User: The target is bacterial holo-[acyl-carrier-protein] synthase.

Target sequence: MILGTGIDLVEHDRFSAILQRHGKRFLEKVFTTRELAEGEAEHRQPHGWAARFAAKEAVFKSFGFPTFMVWHDIELLREGKPFPRVTLHGPYELMVRLHGESRFHLSITHSRTVSAAVAVWEGLPEAPPAPSPIPSPSPAPPPGR

Starting minibinder: GFIEIVEKIIDAYQAGNRAKSLNYIRELRRLLFESPDIEAHERAADYLKSLAEENKGDPKLKEYLEVLYELIMYFAEAHKKGLIPEQIRMQQ

A model of the two together, with the target as the first chain:
């Protein structure tokens, strides 16, 4: 079942201007140490960082109602695979735990001027319910509803 | 109130309706985000903490209640730090 979707667009010239003004401090505010190390090892260019920024925003939006963004709690790492995977911490991890089993689908694209990302939060079917600690036998349904 | 929606979340979870419980959790998040009443947040969190202790014989339910507690406290801390009013003014 789809629990949420998010989309975000980042204009490359605006993002590059932020990078020029704030430099490494901006990247450190948005990206975890692991994300920075991966981007450095991959020689990631400013447009590549803009794409990852858009992806974090898309994942954030997929939780539905806008809350305050906690940048480091949405972590995107490729770890040698063809596409980055979403790892969640803090309030986002709590939201996923409240559902049980979830999967995130992330798609990232760009043109010369814009990076875009789409995120889909999918809830997976849960196994048959475990015994409840508050056994509350439902009344039998009335005949002939 | 927060406690009313918390009870709906728990009822939906115990009925095995995870989609419904998540919809109520989204409504709870909206209410927590929009309300600066930190004492109301803390009363709802205290209620959840008490329920978790009462249900320590069911580890799954206890954990679920504790995760709800942590979620509420995230919003209470954000309000205490003044993070929420700035985000509200940036709404589209």

Expert: Every structure and effect described here comes from a computed prediction, not a measurement.

User: The first design makes the binder substitutions V67T, Y74H and F75Y. V67 rests against target L94, R97 and L98, Y74 against target G90 and P91, and F75 against target F68. Is it predicted to attach better?

Expert: Yes, and it becomes the incumbent. Binder T67 keeps the valine's contacts, H74 meets target F68 and P91, and Y75 stays on F68 while hydrogen-bonding to target T67. Adding a hydroxyl without sacrificing the ring plausibly helps, though the three substitutions share the credit.

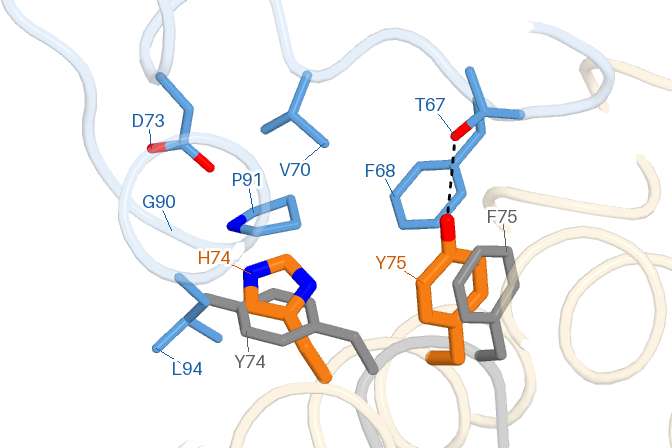
Y74H and F75Y near target T67, F68 and P91, with old side chains gray, new ones orange and target residues blue. Each close-up shows one of several predicted models, with close polar atoms joined by dashes; the text goes by what most predictions agree on, which may be fewer bonds.

User: Next come R18W, R29K and Y75F. R18 bonds to target H99 and E126, R29 to target F63's backbone, and Y75 to target T67. Is this a stronger predicted binder than the incumbent?

Expert: No, far weaker. The binder shifts, and W18 lies against target H99 and A127. K29 keeps the backbone bond, so the lost polar links at 18 and 75 are likelier causes.

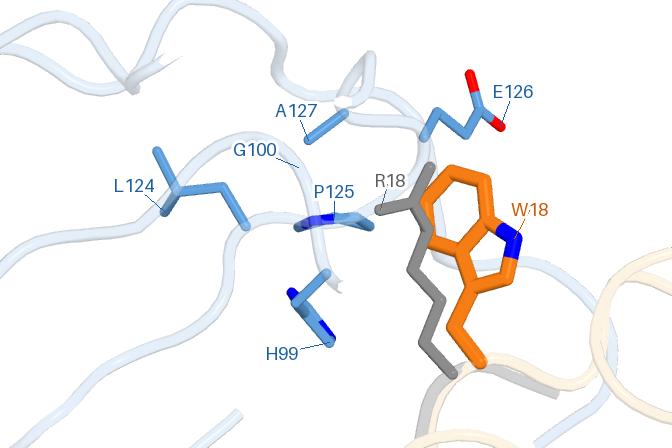
R18W near target H99, E126 and A127.

User: Consider L22I, F33L and T67R. L22 touches target L3, H99 and W121, F33 touches target T67 and F68, and binder T67 touches target L94, R97 and L98. Is the prediction an upgrade or a downgrade?

Expert: A large downgrade. I22 loses target W121, and L33 reaches only target P66. R67 brings positive charge beside target R97, whose salt bridge with binder E70 disappears, so repulsion probably contributes.

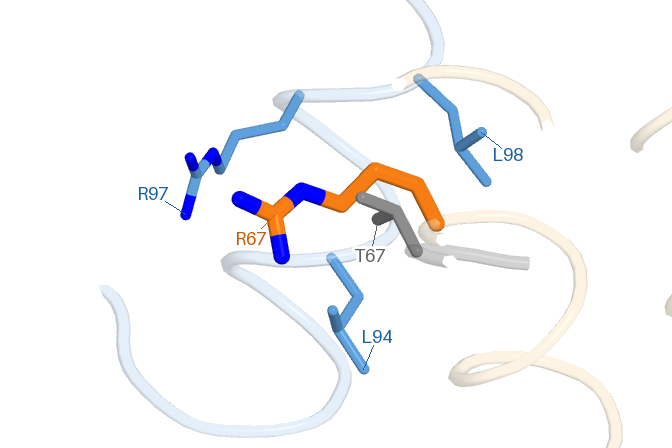
T67R beside target L94, R97 and L98.

User: With L71V, A78D and I84F, how does predicted binding compare? L71 contacts target P91 and L94, while A78 and I84 contact target F68.

Expert: It is much worse. V71 retains only target L94, and neither D78 nor F84 holds a lasting contact. Binder E86 pairs with target K29, but that apparently cannot replace the lost nonpolar packing.

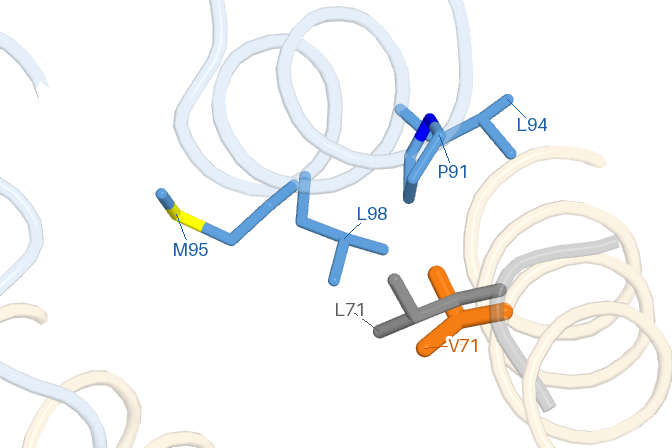
L71V among target P91, L94, M95 and L98.

User: How do Y64H, E70R and Y75L stack up in the prediction? Y64 touches target L98, E70 pairs with target R97, and Y75 engages target T67 and F68.

Expert: Far behind. H64 still touches target L98, but R70 confronts target R97 with like charge and L75 disengages. The binder moves, and its H74 and Q87 leave target F68. Repulsion and the missing ring could both matter.

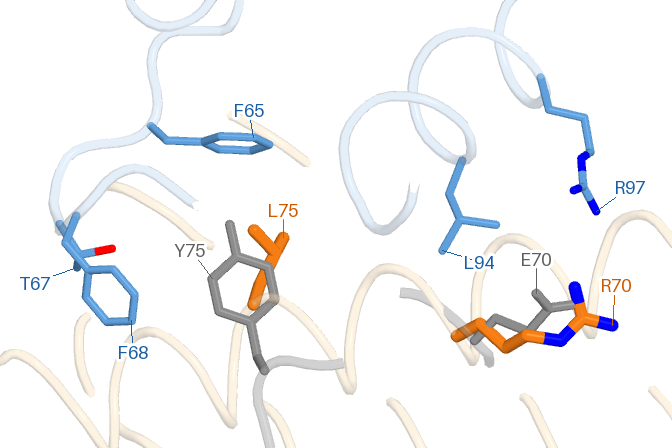
E70R and Y75L with target T67, F68 and R97.

User: Do L22R, R29L and H74Y improve predicted attachment? L22 touches target L3, H99 and W121, R29 bonds to target F63's backbone, and H74 touches target F68 and P91.

Expert: No, it is about as before, and the incumbent stays. In a shifted arrangement, R22 hydrogen-bonds to target H99, L29 meets target F65 and P66, and Y74 keeps only target P91. Gains and losses may cancel, and R29 appears replaceable here.

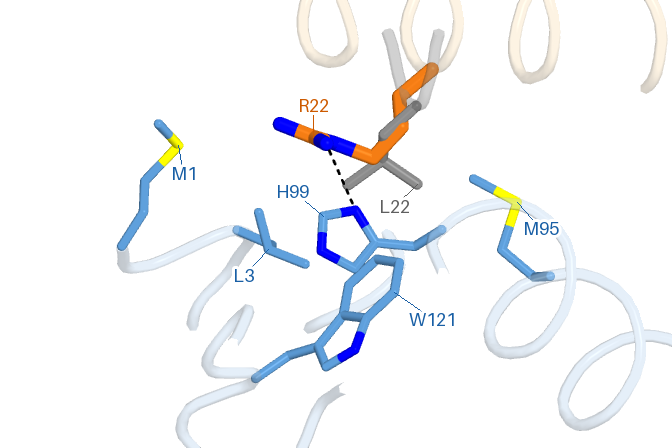
L22R near target L3, M95, H99 and W121.

User: Take R29I, Y64V and L68F. R29 contacts target F63 and M95, and both Y64 and L68 lean on target L98. Is the modelled binding stronger?

Expert: No, much weaker. I29 keeps only target M95. Binder F68 still meets target L98, but V64 hardly reaches it. The binder repositions and loses its E70 salt bridge, perhaps because the altered shapes fit poorly around L98.

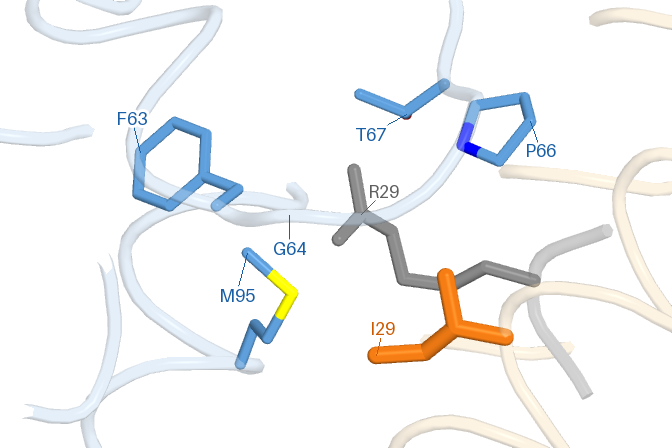
R29I near target F63 and M95.

User: Are R29S, K60Y, H74N and Y75L a predicted upgrade or downgrade? R29 bonds to target F63, K60 grazes target E126, and H74 and Y75 both touch target F68.

Expert: A steep downgrade. The binder has no reliable placement, so its new contacts are unknown. Removing two rings beside target F68 is one plausible cause.

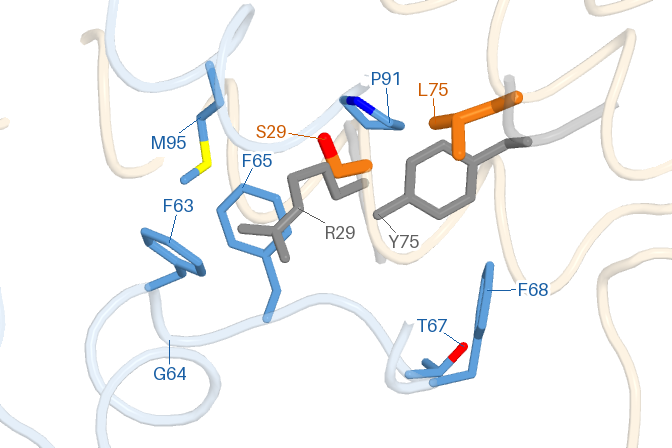
R29S and Y75L with target F63, T67, F68 and M95.

User: How does modelled binding compare after N17D, R26V and A78F? N17 has no regular partner, R26 hydrogen-bonds to the backbone of target L3, S62 and F63, and A78 touches target F68.

Expert: It is far worse. D17 remains unengaged, and V26 cannot make arginine's bonds. F78 loses target F68, as do binder H74 and I84, suggesting that a bulky ring fits badly where alanine sits.

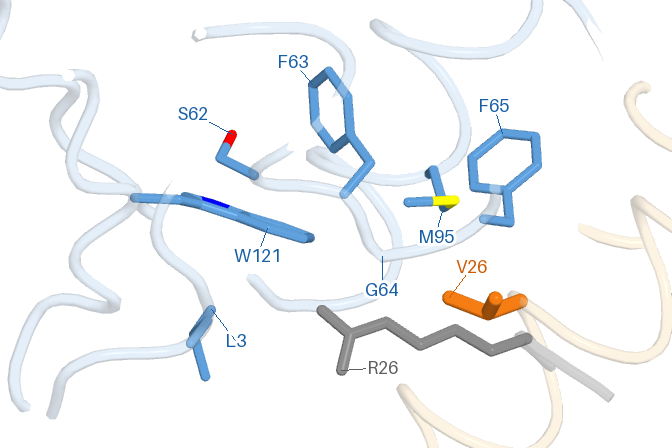
R26V near target L3, S62 and F63.

User: Where do L22A, F33M and T67A stand in the prediction? L22 touches target L3, H99 and W121, F33 target T67 and F68, and binder T67 target L94, R97 and L98.

Expert: Behind the incumbent. The binder shifts, with A22 only brushing target H99, M33 meeting target F65 and P66, and A67 keeping just target L98. The alanines probably cover too little surface.

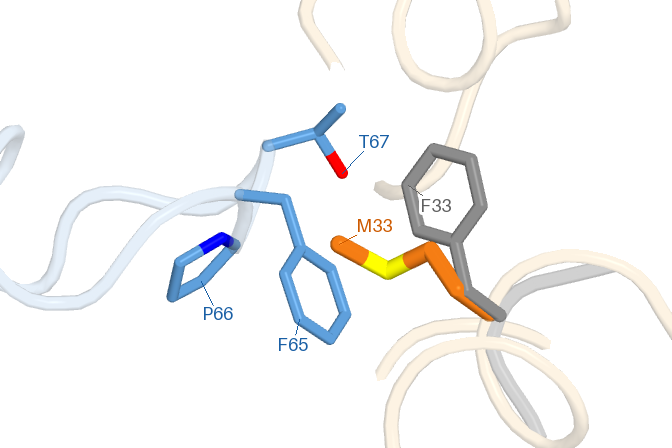
F33M near target F65, P66 and T67, with the old binder overlaid on the new pose.

User: Now S21T, L22R, I25L and P85A. S21 grazes target H99, L22 touches target L3, H99 and W121, I25 touches target M95 and L98, and P85 has no regular partner. Is attachment predicted to improve?

Expert: Yes, and this becomes the incumbent. R22 lies along target M1, L3 and H99 and forms a salt bridge with target E126. L25 meets target L98 and H99, T21 skims L98, and A85 stays unengaged. As the binder resettles, its R18 engages target L124 and P125 and its E63 pairs with target R97, although its R26 loses backbone bonds. The new charge pairs may explain the gain, but L22R also appears in a level design, so context seems to matter.

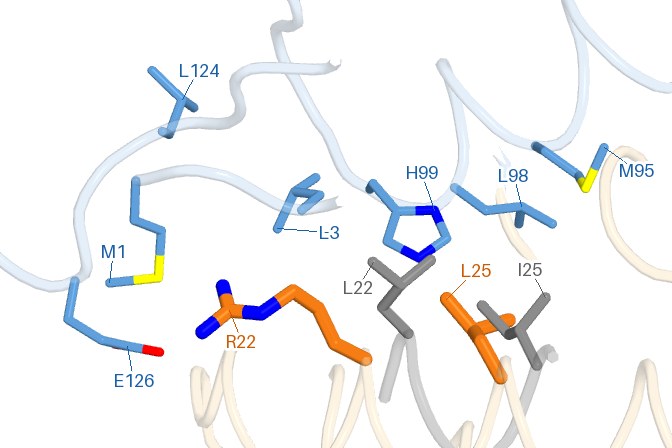
L22R and I25L with target M1, L3, L98, H99 and E126.

User: Do R18L, L68K, Y75H and A78S give a stronger predicted binder? R18 engages target L124 and P125, L68 touches target L98, and Y75 and A78 touch target F68.

Expert: No, a far weaker one, with no dependable modelled arrangement. Putting charged or more polar groups against target L98 and F68 may be costly, as may losing R18's hydrogen bond.

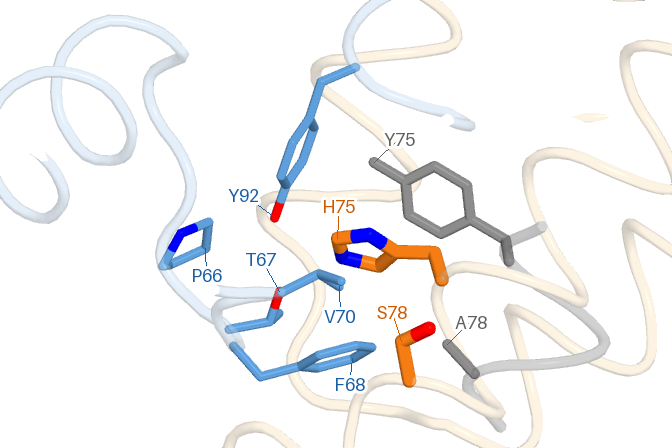
Y75H and A78S near target P66, T67 and F68.

User: Are R18Y, L25E and F33Y an expected upgrade or downgrade? R18 bonds to target P125's backbone, L25 touches target L98 and H99, and F33 touches target P66 and T67.

Expert: A major downgrade. Y18 hydrogen-bonds to target H99 and Y33 adds target F65, but the binder moves and its R22 loses the salt bridge. E25 sets a carboxylate against nonpolar target L98, probably a poor match.

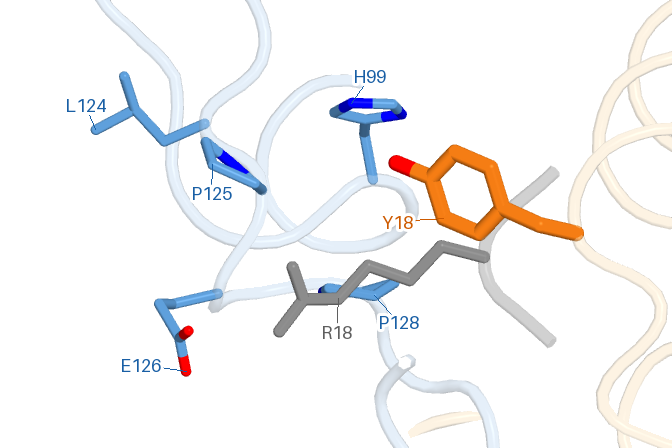
R18Y near target H99, P125 and P128.

User: How does predicted binding compare with E63G, Y64E and A78S? E63 pairs with target R97, Y64 touches target L98 and bonds to its backbone, and A78 touches target F68.

Expert: It is much worse, and the binder's position is uncertain. The substitutions remove a charge partner and an aromatic cover from neighboring target residues, and glycine may also loosen the binder's helix.

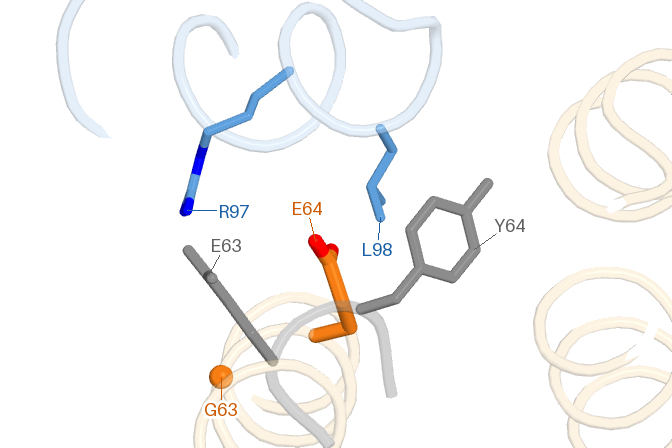
Y64E and E63G beside target R97 and L98.

User: How do R22L, T67V, H74Y and A85D stack up when modelled? R22 pairs with target E126, binder T67 touches target L94, R97 and L98, H74 touches target G90, P91 and L94, and A85 is unengaged.

Expert: Behind. The binder shifts, and L22 keeps only target H99. V67 preserves its contacts, Y74 trades target L94 for F68, and D85 finds no partner. The lost salt bridge is a likely contributor.

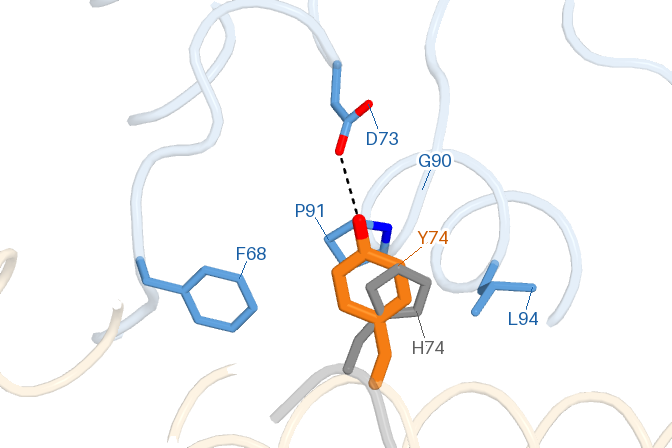
H74Y near target F68, G90, P91 and L94.

User: Is attachment predicted to improve with R18F, R29V, F33N and Q87L? R18, R29 and Q87 bond to the backbone of target P125, F63 and M69 respectively, and F33 touches target P66 and T67.

Expert: No, it falls sharply. F18 and L87 disengage, V29 keeps only target M95, and N33 only target T67. Nonpolar side chains cannot supply those hydrogen bonds, which may explain why the binder slips.

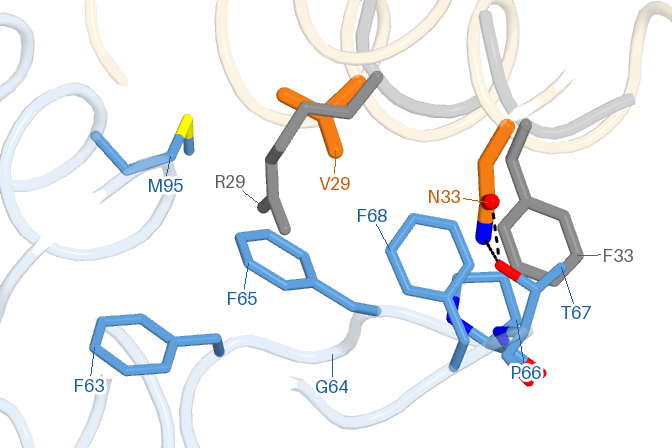
R29V and F33N near target F63, P66, T67 and M95.

User: Do F33Q, Y64K, L68Y and L71R strengthen predicted binding? F33 touches target P66 and T67, Y64 and L68 touch target L98, and L71 nestles among target P91, L94, M95 and L98.

Expert: No, they weaken it greatly, leaving no trustworthy placement. Two positive charges aimed at a nonpolar patch near target R97 are a plausible cause.

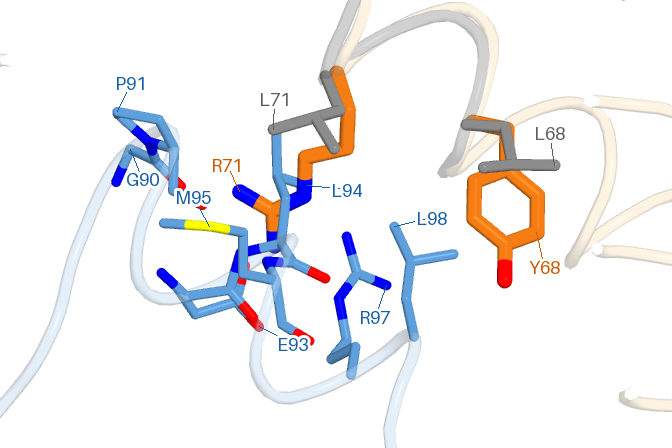
L71R and L68Y near target L94, R97 and L98, with the variant overlaid on the earlier design's pose.

User: Are R29V, T67F and L71Y a predicted upgrade or downgrade? R29 bonds to target F63, while binder T67 and L71 both touch target L94 and L98.

Expert: A downgrade. Both rings keep their predecessors' contacts, and V29 meets target F65, P66 and M95. However, the binder shifts and its R22 loses target E126, so the extra bulk may disturb the fit further away.

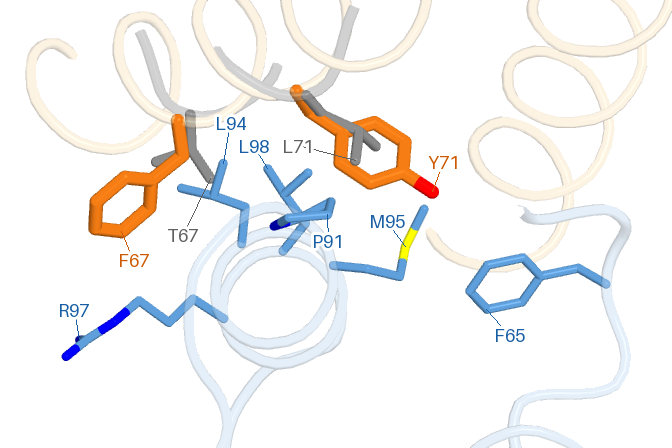
L71Y and T67F among target P91, L94, R97 and L98.

User: Which design is best overall, and what does this target want?

Expert: The best carries V67T, Y74H and F75Y together with S21T, L22R, I25L and P85A. It has a confidently modelled interface and is predicted to bind far better than the start.

Its sequence: GFIEIVEKIIDAYQAGNRAKTRNYLRELRRLLFESPDIEAHERAADYLKSLAEENKGDPKLKEYLETLYELIMHYAEAHKKGLIAEQIRMQQ

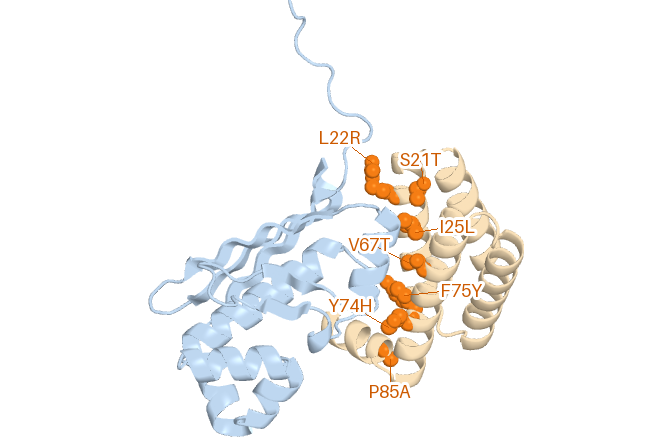
The final complex, target pale blue and binder pale orange, with side chains that differ from the start as orange spheres.

Because substitutions come in groups, each preference is an inference. The predictions favor covering target L94, M95 and L98 with binder leucines at 25, 68 and 71, tyrosine at 64 and a compact threonine at 67, with H74 beside target P91. They favor surrounding target F68 with binder Y75, a small A78, I84 and Q87, while F33 rests on target P66 and T67.

Around these nonpolar patches, they favor arginine at binder 18 and 22 for target P125's backbone and E126, and glutamate at 63 or 70 for target R97. Binder R29 bonds to target F63's backbone but seems more negotiable.

The predictions disfavor positive charge facing target R97, charged groups on the nonpolar patches, extra bulk at binder 67, 71 or 78, and replacing binder R18, Y64 or Y75.